# Editing a nanobody against a fimbrial protein

The target is a fimbrial protein from Enterobacterales, possibly a single domain of it. The binder is a nanobody of 123 residues.

Target sequence: MKSITILIAFVTSMILYSSGQYVYAGSANIKLSGSLVSEPCILGDGQNGKDITVDFGTIPAKNFYSIYSNRTWTQNFKIVLLDCDLTLGNLVKITFNGTEDAEQPGLLAITSVDGVQHIALGIESEAGIELPVNQETSAYTLKTGTTELNFMAYVQASEYGIKNKAIGFGNFNAVATFSLEYP

Starting nanobody: QVQLQESGGGLVQAGGSLRLSCTTSGLTFRIYVVSWFRQAPGEEREFVGAINRKLGLTDYADSVKGRFTISRDNAKNTFYLQMNSLKTEDTAVYYCAAKTRPSGSREADYDYWGQGTQVTVSS

The predicted pose of the binder on its target:
Amino acid sequence: MKSITILIAFVTSMILYSSGQYVYAGSANIKLSGSLVSEPCILGDGQNGKDITVDFGTIPAKNFYSIYSNRTWTQNFKIVLLDCDLTLGNLVKITFNGTEDAEQPGLLAITSVDGVQHIALGIESEAGIELPVNQETSAYTLKTGTTELNFMAYVQASEYGIKNKAIGFGNFNAVATFSLEYP
Amino acid sequence: QVQLQESGGGLVQAGGSLRLSCTTSGLTFRIYVVSWFRQAPGEEREFVGAINRKLGLTDYADSVKGRFTISRDNAKNTFYLQMNSLKTEDTAVYYCAAKTRPSGSREADYDYWGQGTQVTVSS
């Protein structure tokens, strides 16, 4: 009776121990905890934060085959920061996140279902300084209340695309998101 | 604002060589294309050649192809015109010019100009 009870208790302990091992799938649930931190600003309306869409319209493909016009004119875009409270800090840095183009370092890769190739999207500051994708910018100064961060985008052909007339025709898209860091 | 300054002009015998420099300053990162133009006395200013600053791709007037080479040194913000097999017809004031936007190659498409440097090719 004692030996059967010990075997049952040991088997029950092994089952409970195995149940603890089975629960390791539930124990692999990582619960992140942390403190809420005040950000100096919030993102403006219509910038629910992740994707930037810039429309270049229709571009004559032959423009890209000239050394004088191998990039488009810039298109302006902005990031709007609202309710900025400078008591929490007065600087912001931006990173534009996306797939870097394989031919043009620092430029954003395009996608095309029509087989457009050998073009990429560049991002510049308002002053015309190149802003490489996946690299943090220099700091921008915040304004109390509303801060507008102005940028420019352009489309540029690669040397290979120009030399080989290999850009093609059709639609293309580029997608970038952005991250803000308050230092 | 971009400033350009040519140098390296002078007197050279026909068949000789000369290298011009175009030193740029100011907001040089805005330079898209640099071109060389030349003007002989009593003639209109003519296009010689151009270089795309970022890609290093070049274009040349037919009259200078194979004899002239344009290059750049981005670290020095300087553009060069190497002139070989010089002819008396190459005698002119040579200008470097810069544009900051994609446009055509016409003289009017260039926003910034150097002062010019004299090249004289003697027979």

The site centers on the target's I67–W73 loop. It also takes in loop residues Q104 and A127–I129, and a stretch from Q156 to I162 that runs from strand into helix. Numbering is sequential along each chain and follows no antibody scheme.

Nothing here is measured in a lab: structures and outcomes alike are computed predictions. Each candidate edits the running best, which is initially the starting nanobody.

## Candidate 1: V33A

The binder's V33, in CDR1, rests against target Y68. When V33A is introduced into the running best, predicted binding declines sharply. The model finds no reliable placement for the variant, and the edit is dropped. Alanine may be too small to support the tyrosine ring.

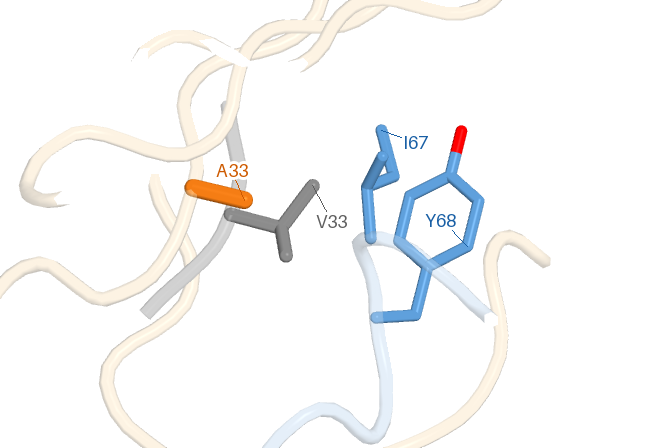
V33A beside target I67 and Y68, with the old side chain in gray, the new one in orange and target residues in blue. Here and below, any dashes link polar atoms that lie close in one sampled model; only those that persist from model to model count as bonds in the text.

## Candidate 2: L57G and S103I

In CDR2, L57 packs against target I67, E159 and I162. In CDR3, S103 shares a backbone hydrogen bond with target Y68. With L57G and S103I, predicted affinity is lower than that of the running best, and the pair is set aside.

G57 only grazes target I67. I103 meets target W73 but lacks the bond to Y68. Binder K99 gains a hydrogen bond to the Y68 backbone, while binder P102 loses its backbone bond to W73. In this background, the new contacts apparently do not repay the losses.

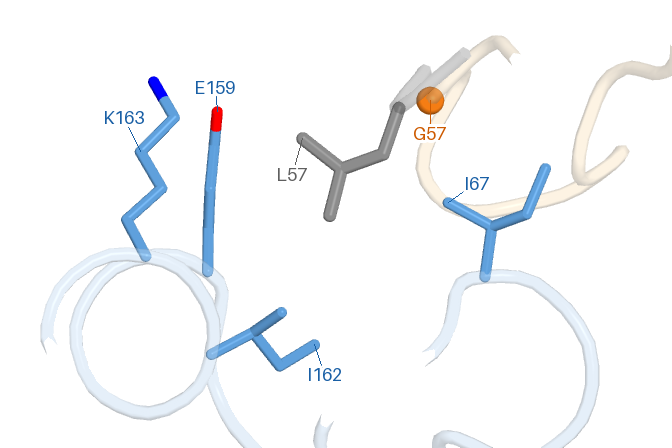
L57G with target I67, E159, I162 and K163.

## Candidate 3: V33W and L55F

V33 sits against target Y68, and CDR2's L55 brushes target N70, E159 and I162. The affinity prediction for V33W with L55F points steeply down. No dependable pose emerges, and neither edit is kept. Either large ring could crowd the interface, but their effects cannot be separated.

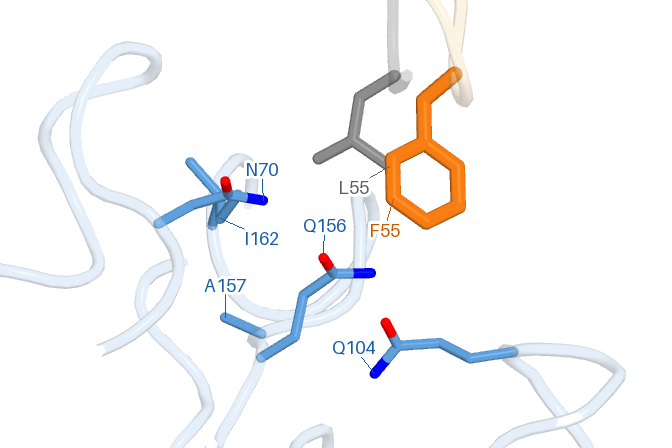
L55F with target N70, Q104, Q156, A157 and I162.

## Candidate 4: R30F

CDR1's R30 hydrogen-bonds to the backbone of target A127. In terms of predicted binding, R30F makes the binder far inferior to the running best. Its placement on the target is uncertain, and arginine stays. Phenylalanine has no side-chain donor for that backbone, which may account for part of the loss.

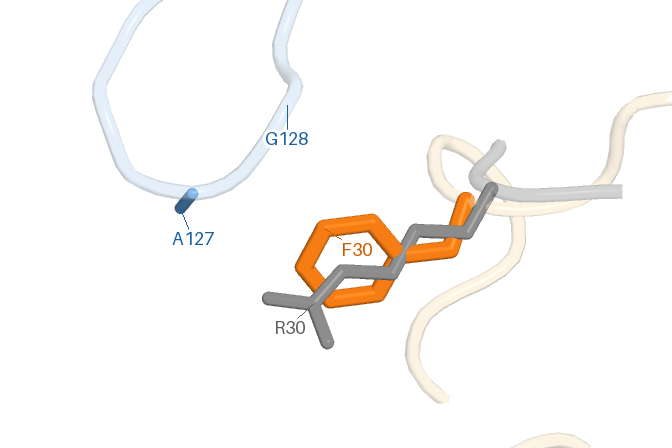
R30F beside target A127 and G128.

## Candidate 5: K54S and L55I

In CDR2, K54 forms a salt bridge with target E130, and L55 lightly touches target N70, E159 and I162. Following K54S and L55I, the binder is expected to bind more tightly. Both edits enter the running best.

S54 gives up the salt bridge and grazes target Q156. I55 keeps the leucine's light contacts and also reaches target Q156 and A157. A shorter side chain beside a β-branched one may fit this surface more comfortably, though neither edit can be credited alone.

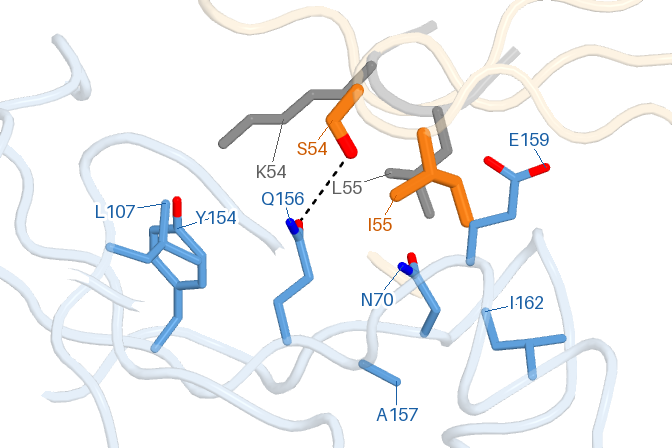
L55I and K54S with target N70, L107, Y154, Q156, A157, E159 and I162.

## Candidate 6: F29I and S103T

CDR1's F29 lies against target G128 and I129, and S103 makes its backbone bond to target Y68. Relative to the running best, F29I with S103T is predicted to strongly disfavor complex formation. The pair is discarded.

I29 holds no lasting contact, T103 packs against target W73 without the Y68 bond, and binder L57 comes off target E159. A flat ring may cover the glycine-containing patch better than a branched chain does, although S103T could share the blame.

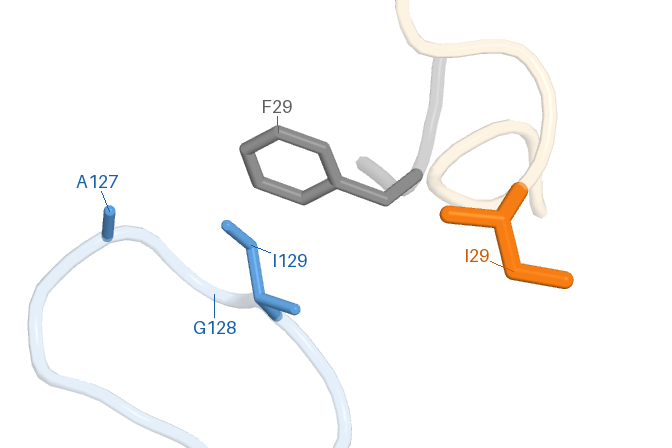
F29I beside target A127, G128 and I129.

## Candidate 7: N52M and P102E

CDR2's N52 hydrogen-bonds to target N70 and the backbone of I67. CDR3's P102 nestles against target R71 and W73. When N52M and P102E are introduced, modelled binding falls steeply, and both are rejected.

The variant has no trustworthy pose. Methionine cannot reproduce the amide's hydrogen bonds, and glutamate lacks proline's rigid, nonpolar ring. Either change could be responsible.

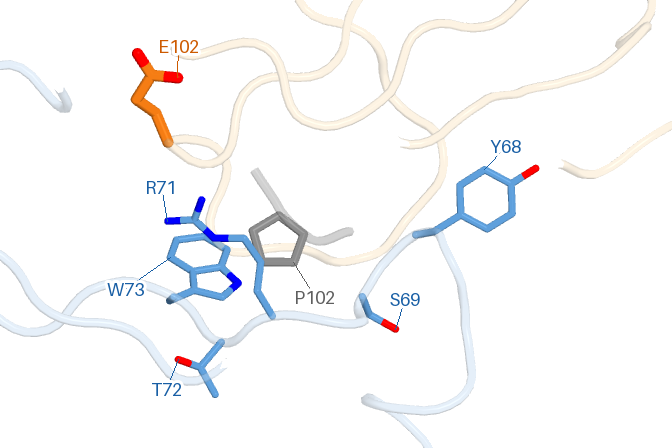
P102E with target Y68, S69, R71, T72 and W73, with the variant laid onto the earlier design's pose.

## Candidate 8: D59L and S105A

CDR2's D59 both presses against target Y68 and hydrogen-bonds to it, while CDR3's S105 packs on the same tyrosine. The D59L/S105A variant's computed affinity is far lower than that of the running best, so it is not retained.

L59 and A105 still pack on Y68, but the hydrogen bond is gone, as is the one from binder R30 to target A127. This suggests that nonpolar contact alone is insufficient around the tyrosine.

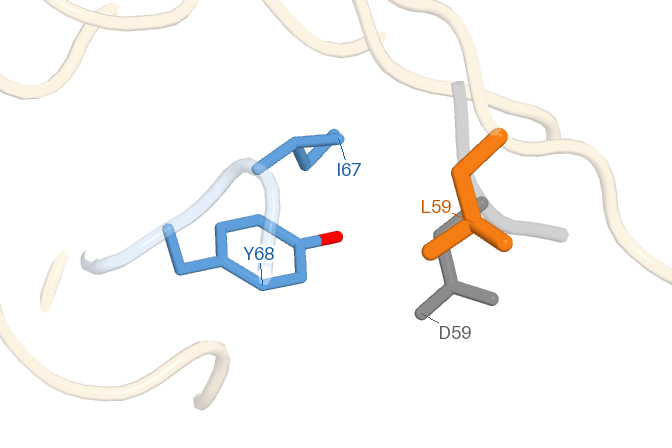
D59L beside target I67 and Y68.

## Candidate 9: F29I and I55L

F29 covers target G128 and I129, and I55 skims target N70, Q156, A157, E159 and I162. For F29I with I55L, which restores the original leucine, predicted affinity is sharply down. The running best stands.

I29 reaches only target I129, while binder R30 settles against G128 and L55 against N70. Both candidates containing F29I fare badly, which fits a need for an aromatic ring, though neither isolates it.

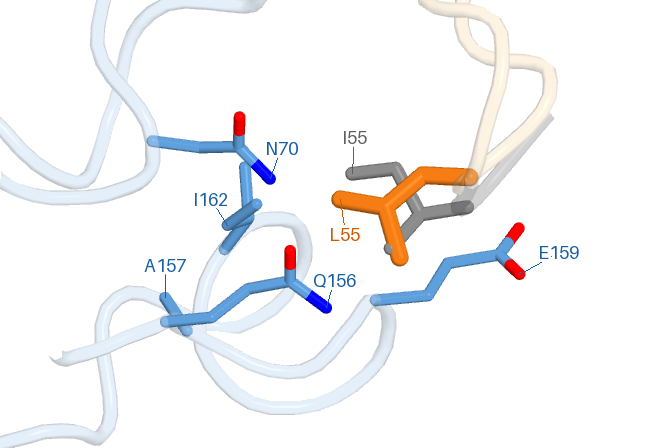
I55L with target N70, Q156, A157, E159 and I162.

## Candidate 10: R30I and S54F

R30 bonds to the backbone of target A127, and S54 sits at the edge of target Q156. For binding the target, R30I with S54F is predicted to be inferior to the running best. Neither edit carries forward.

I30 makes no stable contact. F54 leans on target R71, which binder P102 no longer packs against, and binder I55 gains packing on target N70. As with R30F, losing the polar side chain may matter, and the new ring may also displace the proline.

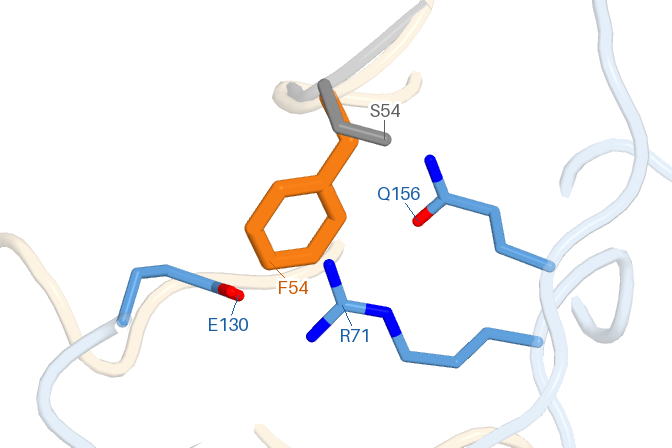
S54F with target R71, E130 and Q156.

## Candidate 11: L57G and S103I

This pair is now made in a binder carrying S54 and I55. Here L57 packs against target I67, E159, I162 and K163, and S103 has its backbone bond to target Y68. Following L57G and S103I, the binder is predicted to bind more tightly, and it becomes the running best.

G57 just brushes target I67 and E159, I103 lies against W73, and binder I55 now packs on E159. Removing the leucine may let I55 settle closer. The same pair scores worse in candidate 2, so its value seems to depend on the neighboring CDR2 residues.

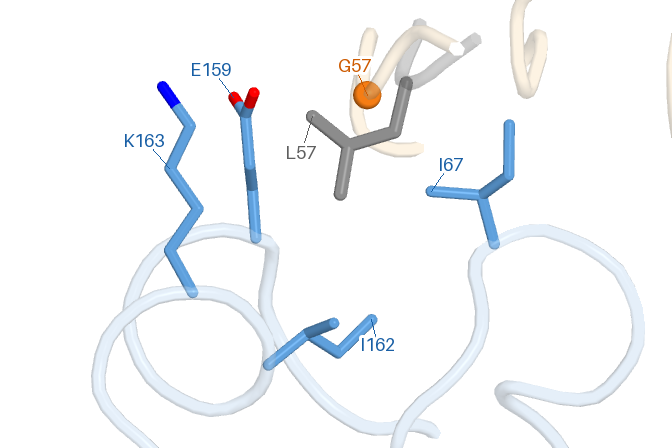
L57G among target I67, E159, I162 and K163.

## Candidate 12: E107N

CDR3's E107 has no persistent contact with the target. Relative to the running best, E107N is predicted to favor complex formation, and it is adopted.

N107 also stays clear of the target. However, binder I103 gains a backbone hydrogen bond to target Y68, and binder R106 takes over from S105 in packing on that tyrosine. The effect looks indirect, with removal of the charge perhaps letting CDR3 rearrange.

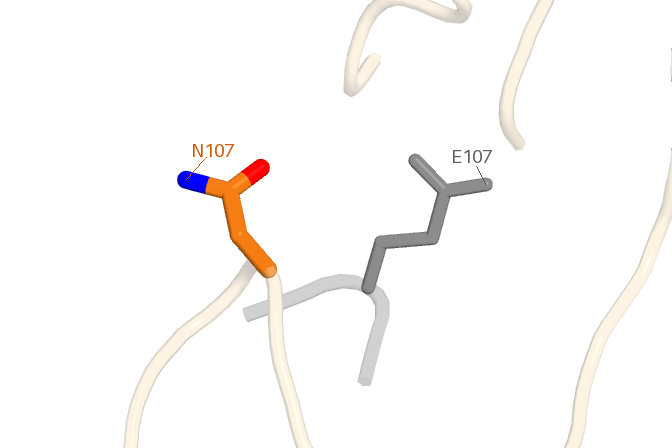
E107N with the old binder laid onto the new pose and no target residue close enough to be drawn.

## Candidate 13: T58A and D59S

CDR2's T58 grazes target I67 and E159, while D59 packs on and hydrogen-bonds to target Y68. When T58A and D59S are introduced, predicted binding drops heavily. Both are left out.

A58 keeps the same faint contacts, but S59 only skims target I67 and Y68. Binder Y32 loses its bond to the target's S69 backbone, and binder I55 leaves target S158. Together with candidate 8, this suggests that aspartate's reach and hydrogen bonding matter, although both tests include a second edit.

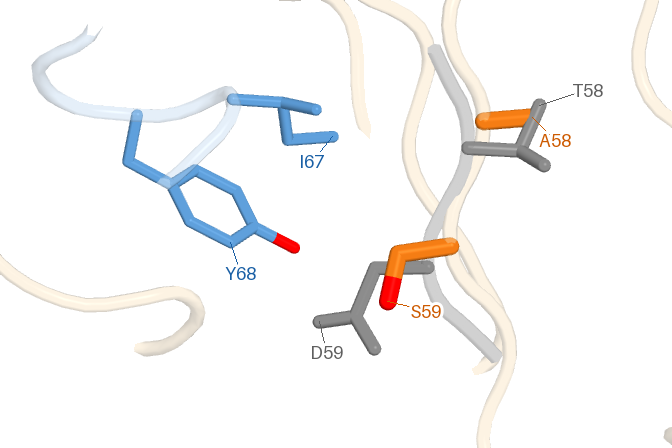
D59S and T58A beside target I67 and Y68.

## Candidate 14: V33A and G57S

V33 supports target Y68, and G57 has only slight contact with target I67 and E159. The V33A/G57S variant's predicted affinity is much lower than that of the running best, and it goes no further.

A33 loses hold of the target. S57 packs on I67 and E159, and binder D59 on I67, but the Y32 and I55 contacts lost in candidate 13 disappear again. V33A alone is very costly in candidate 1, so it may explain much of this result.

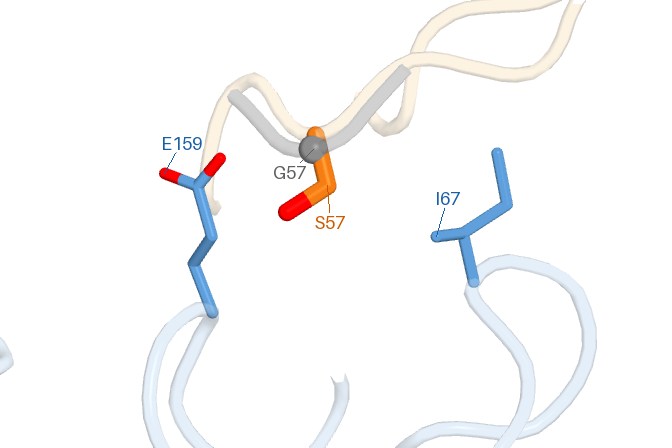
G57S beside target I67 and E159.

## Candidate 15: Y32F

CDR1's Y32 packs against target Y68 and R71, and hydrogen-bonds to N70 and the backbone of S69 and N70. The affinity prediction for Y32F comes out roughly flat, and the running best keeps its tyrosine.

F32 lacks those hydrogen bonds but packs against target Y68, S69 and R71. The ring appears to matter more than the hydroxyl.

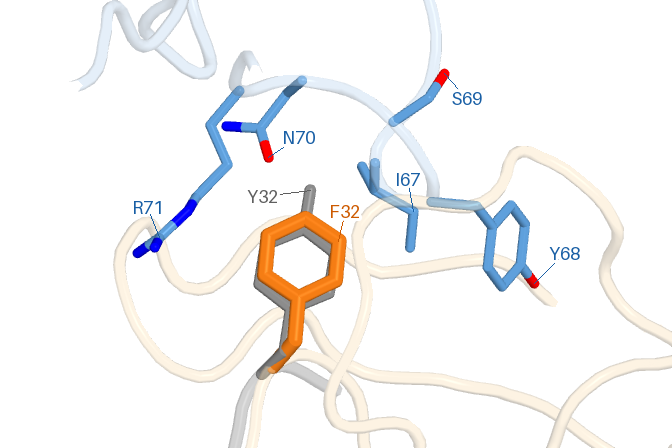
Y32F with target I67, Y68, S69, N70 and R71.

## Candidate 16: G57Q and S105Y

G57 brushes target I67 and E159, and S105 now only grazes target Y68. In predicted binding, G57Q with S105Y leaves the binder well below the running best. The pair is dropped.

Q57 packs on target I67 and K163, while Y105 still makes little contact with Y68. Binder I55 loses its packing on target S158 and E159. As with G57S, a side chain at 57 may push I55 away, though neither edit is tested alone.

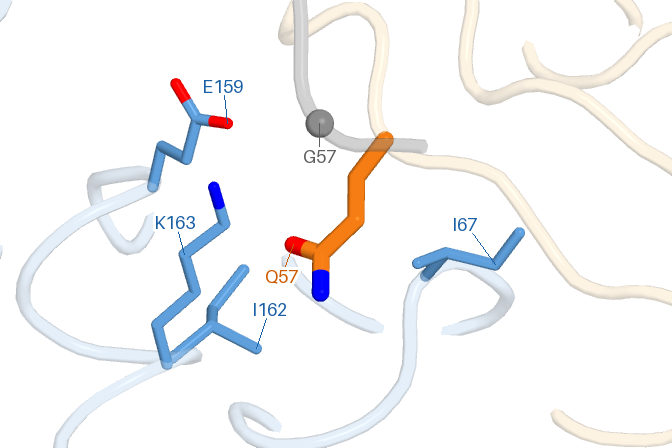
G57Q with target I67, E159, I162 and K163.

## Candidate 17: F29W

F29 rests on target G128 and I129. Following F29W, the binder is expected to bind about as tightly as the running best, which keeps F29.

W29 retains the I129 packing and trades that on G128 for a hydrogen bond to the target's A127 backbone. Set beside the F29I candidates, this suggests that the patch accepts either aromatic ring.

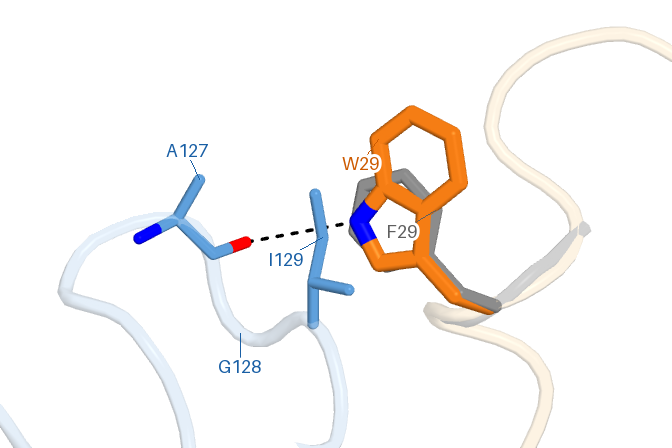
F29W beside target A127, G128 and I129.

## Candidate 18: Y32R and G104A

Y32 lies against target Y68 and R71 and hydrogen-bonds to S69 and N70. CDR3's G104 is in faint contact with target Y68. Relative to the running best, Y32R with G104A is predicted to disfavor complex formation, and neither is kept.

R32 packs against target R71, bringing positive charges together, while A104 skims target S66, Y68 and S69. Repulsion and loss of the ring are plausible causes, though G104A may contribute.

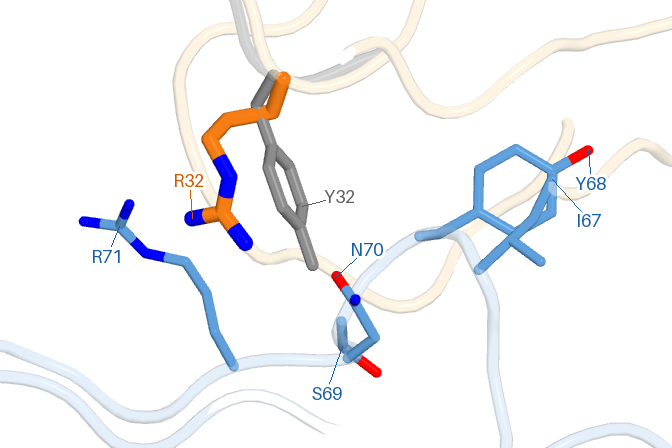
Y32R with target I67, Y68, S69, N70 and R71.

## The final design

The overall best is candidate 12, carrying K54S, L55I, L57G, S103I and E107N. It is predicted to bind far better than the starting nanobody, and its interface is modelled with confidence.

Final nanobody: QVQLQESGGGLVQAGGSLRLSCTTSGLTFRIYVVSWFRQAPGEEREFVGAINRSIGGTDYADSVKGRFTISRDNAKNTFYLQMNSLKTEDTAVYYCAAKTRPIGSRNADYDYWGQGTQVTVSS

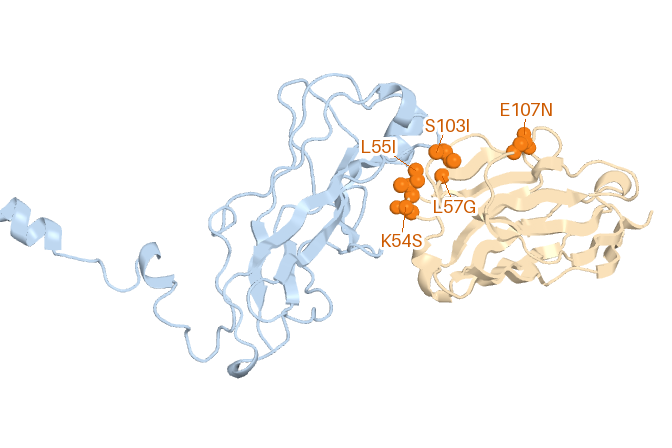
The whole final complex, with the target in pale blue, the binder in pale orange and side chains that differ from the start as orange spheres.

## What this target wants from a binder

The predictions favor enclosing target Y68, which meets binder Y32, V33, A50, D59, K99, R106 and the backbone of I103. Position 33 suits a medium-sized hydrophobic side chain such as valine. Position 32 suits an aromatic ring, with or without the hydroxyl. The polar N52 and D59 supply hydrogen bonds to this target loop and appear worth keeping, though each is only edited as part of a pair.

Nearby, binder R101, P102 and I103 pack against target W73, and neutral asparagine is favored over glutamate at binder position 107. Target G128 and I129 seem to want an aromatic residue at binder position 29. Arginine at 30 fares better than the hydrophobic replacements tried, although it has no steady contact in the final model.

In CDR2, the predictions favor S54, I55 and G57 as a set. S54 hydrogen-bonds to target Q156, I55 packs on S158 and E159, and glycine seems to leave it room. Glycine at 57, paired with I103, is favored only once S54 and I55 are in place.

The models argue against shrinking V33, stripping the ring from 29 or 32, and placing positive charge beside target R71. They also advise caution over bulky rings at 33, 54 or 55, replacing N52, D59 or P102, and restoring a side chain at 57 once I55 has settled against the target.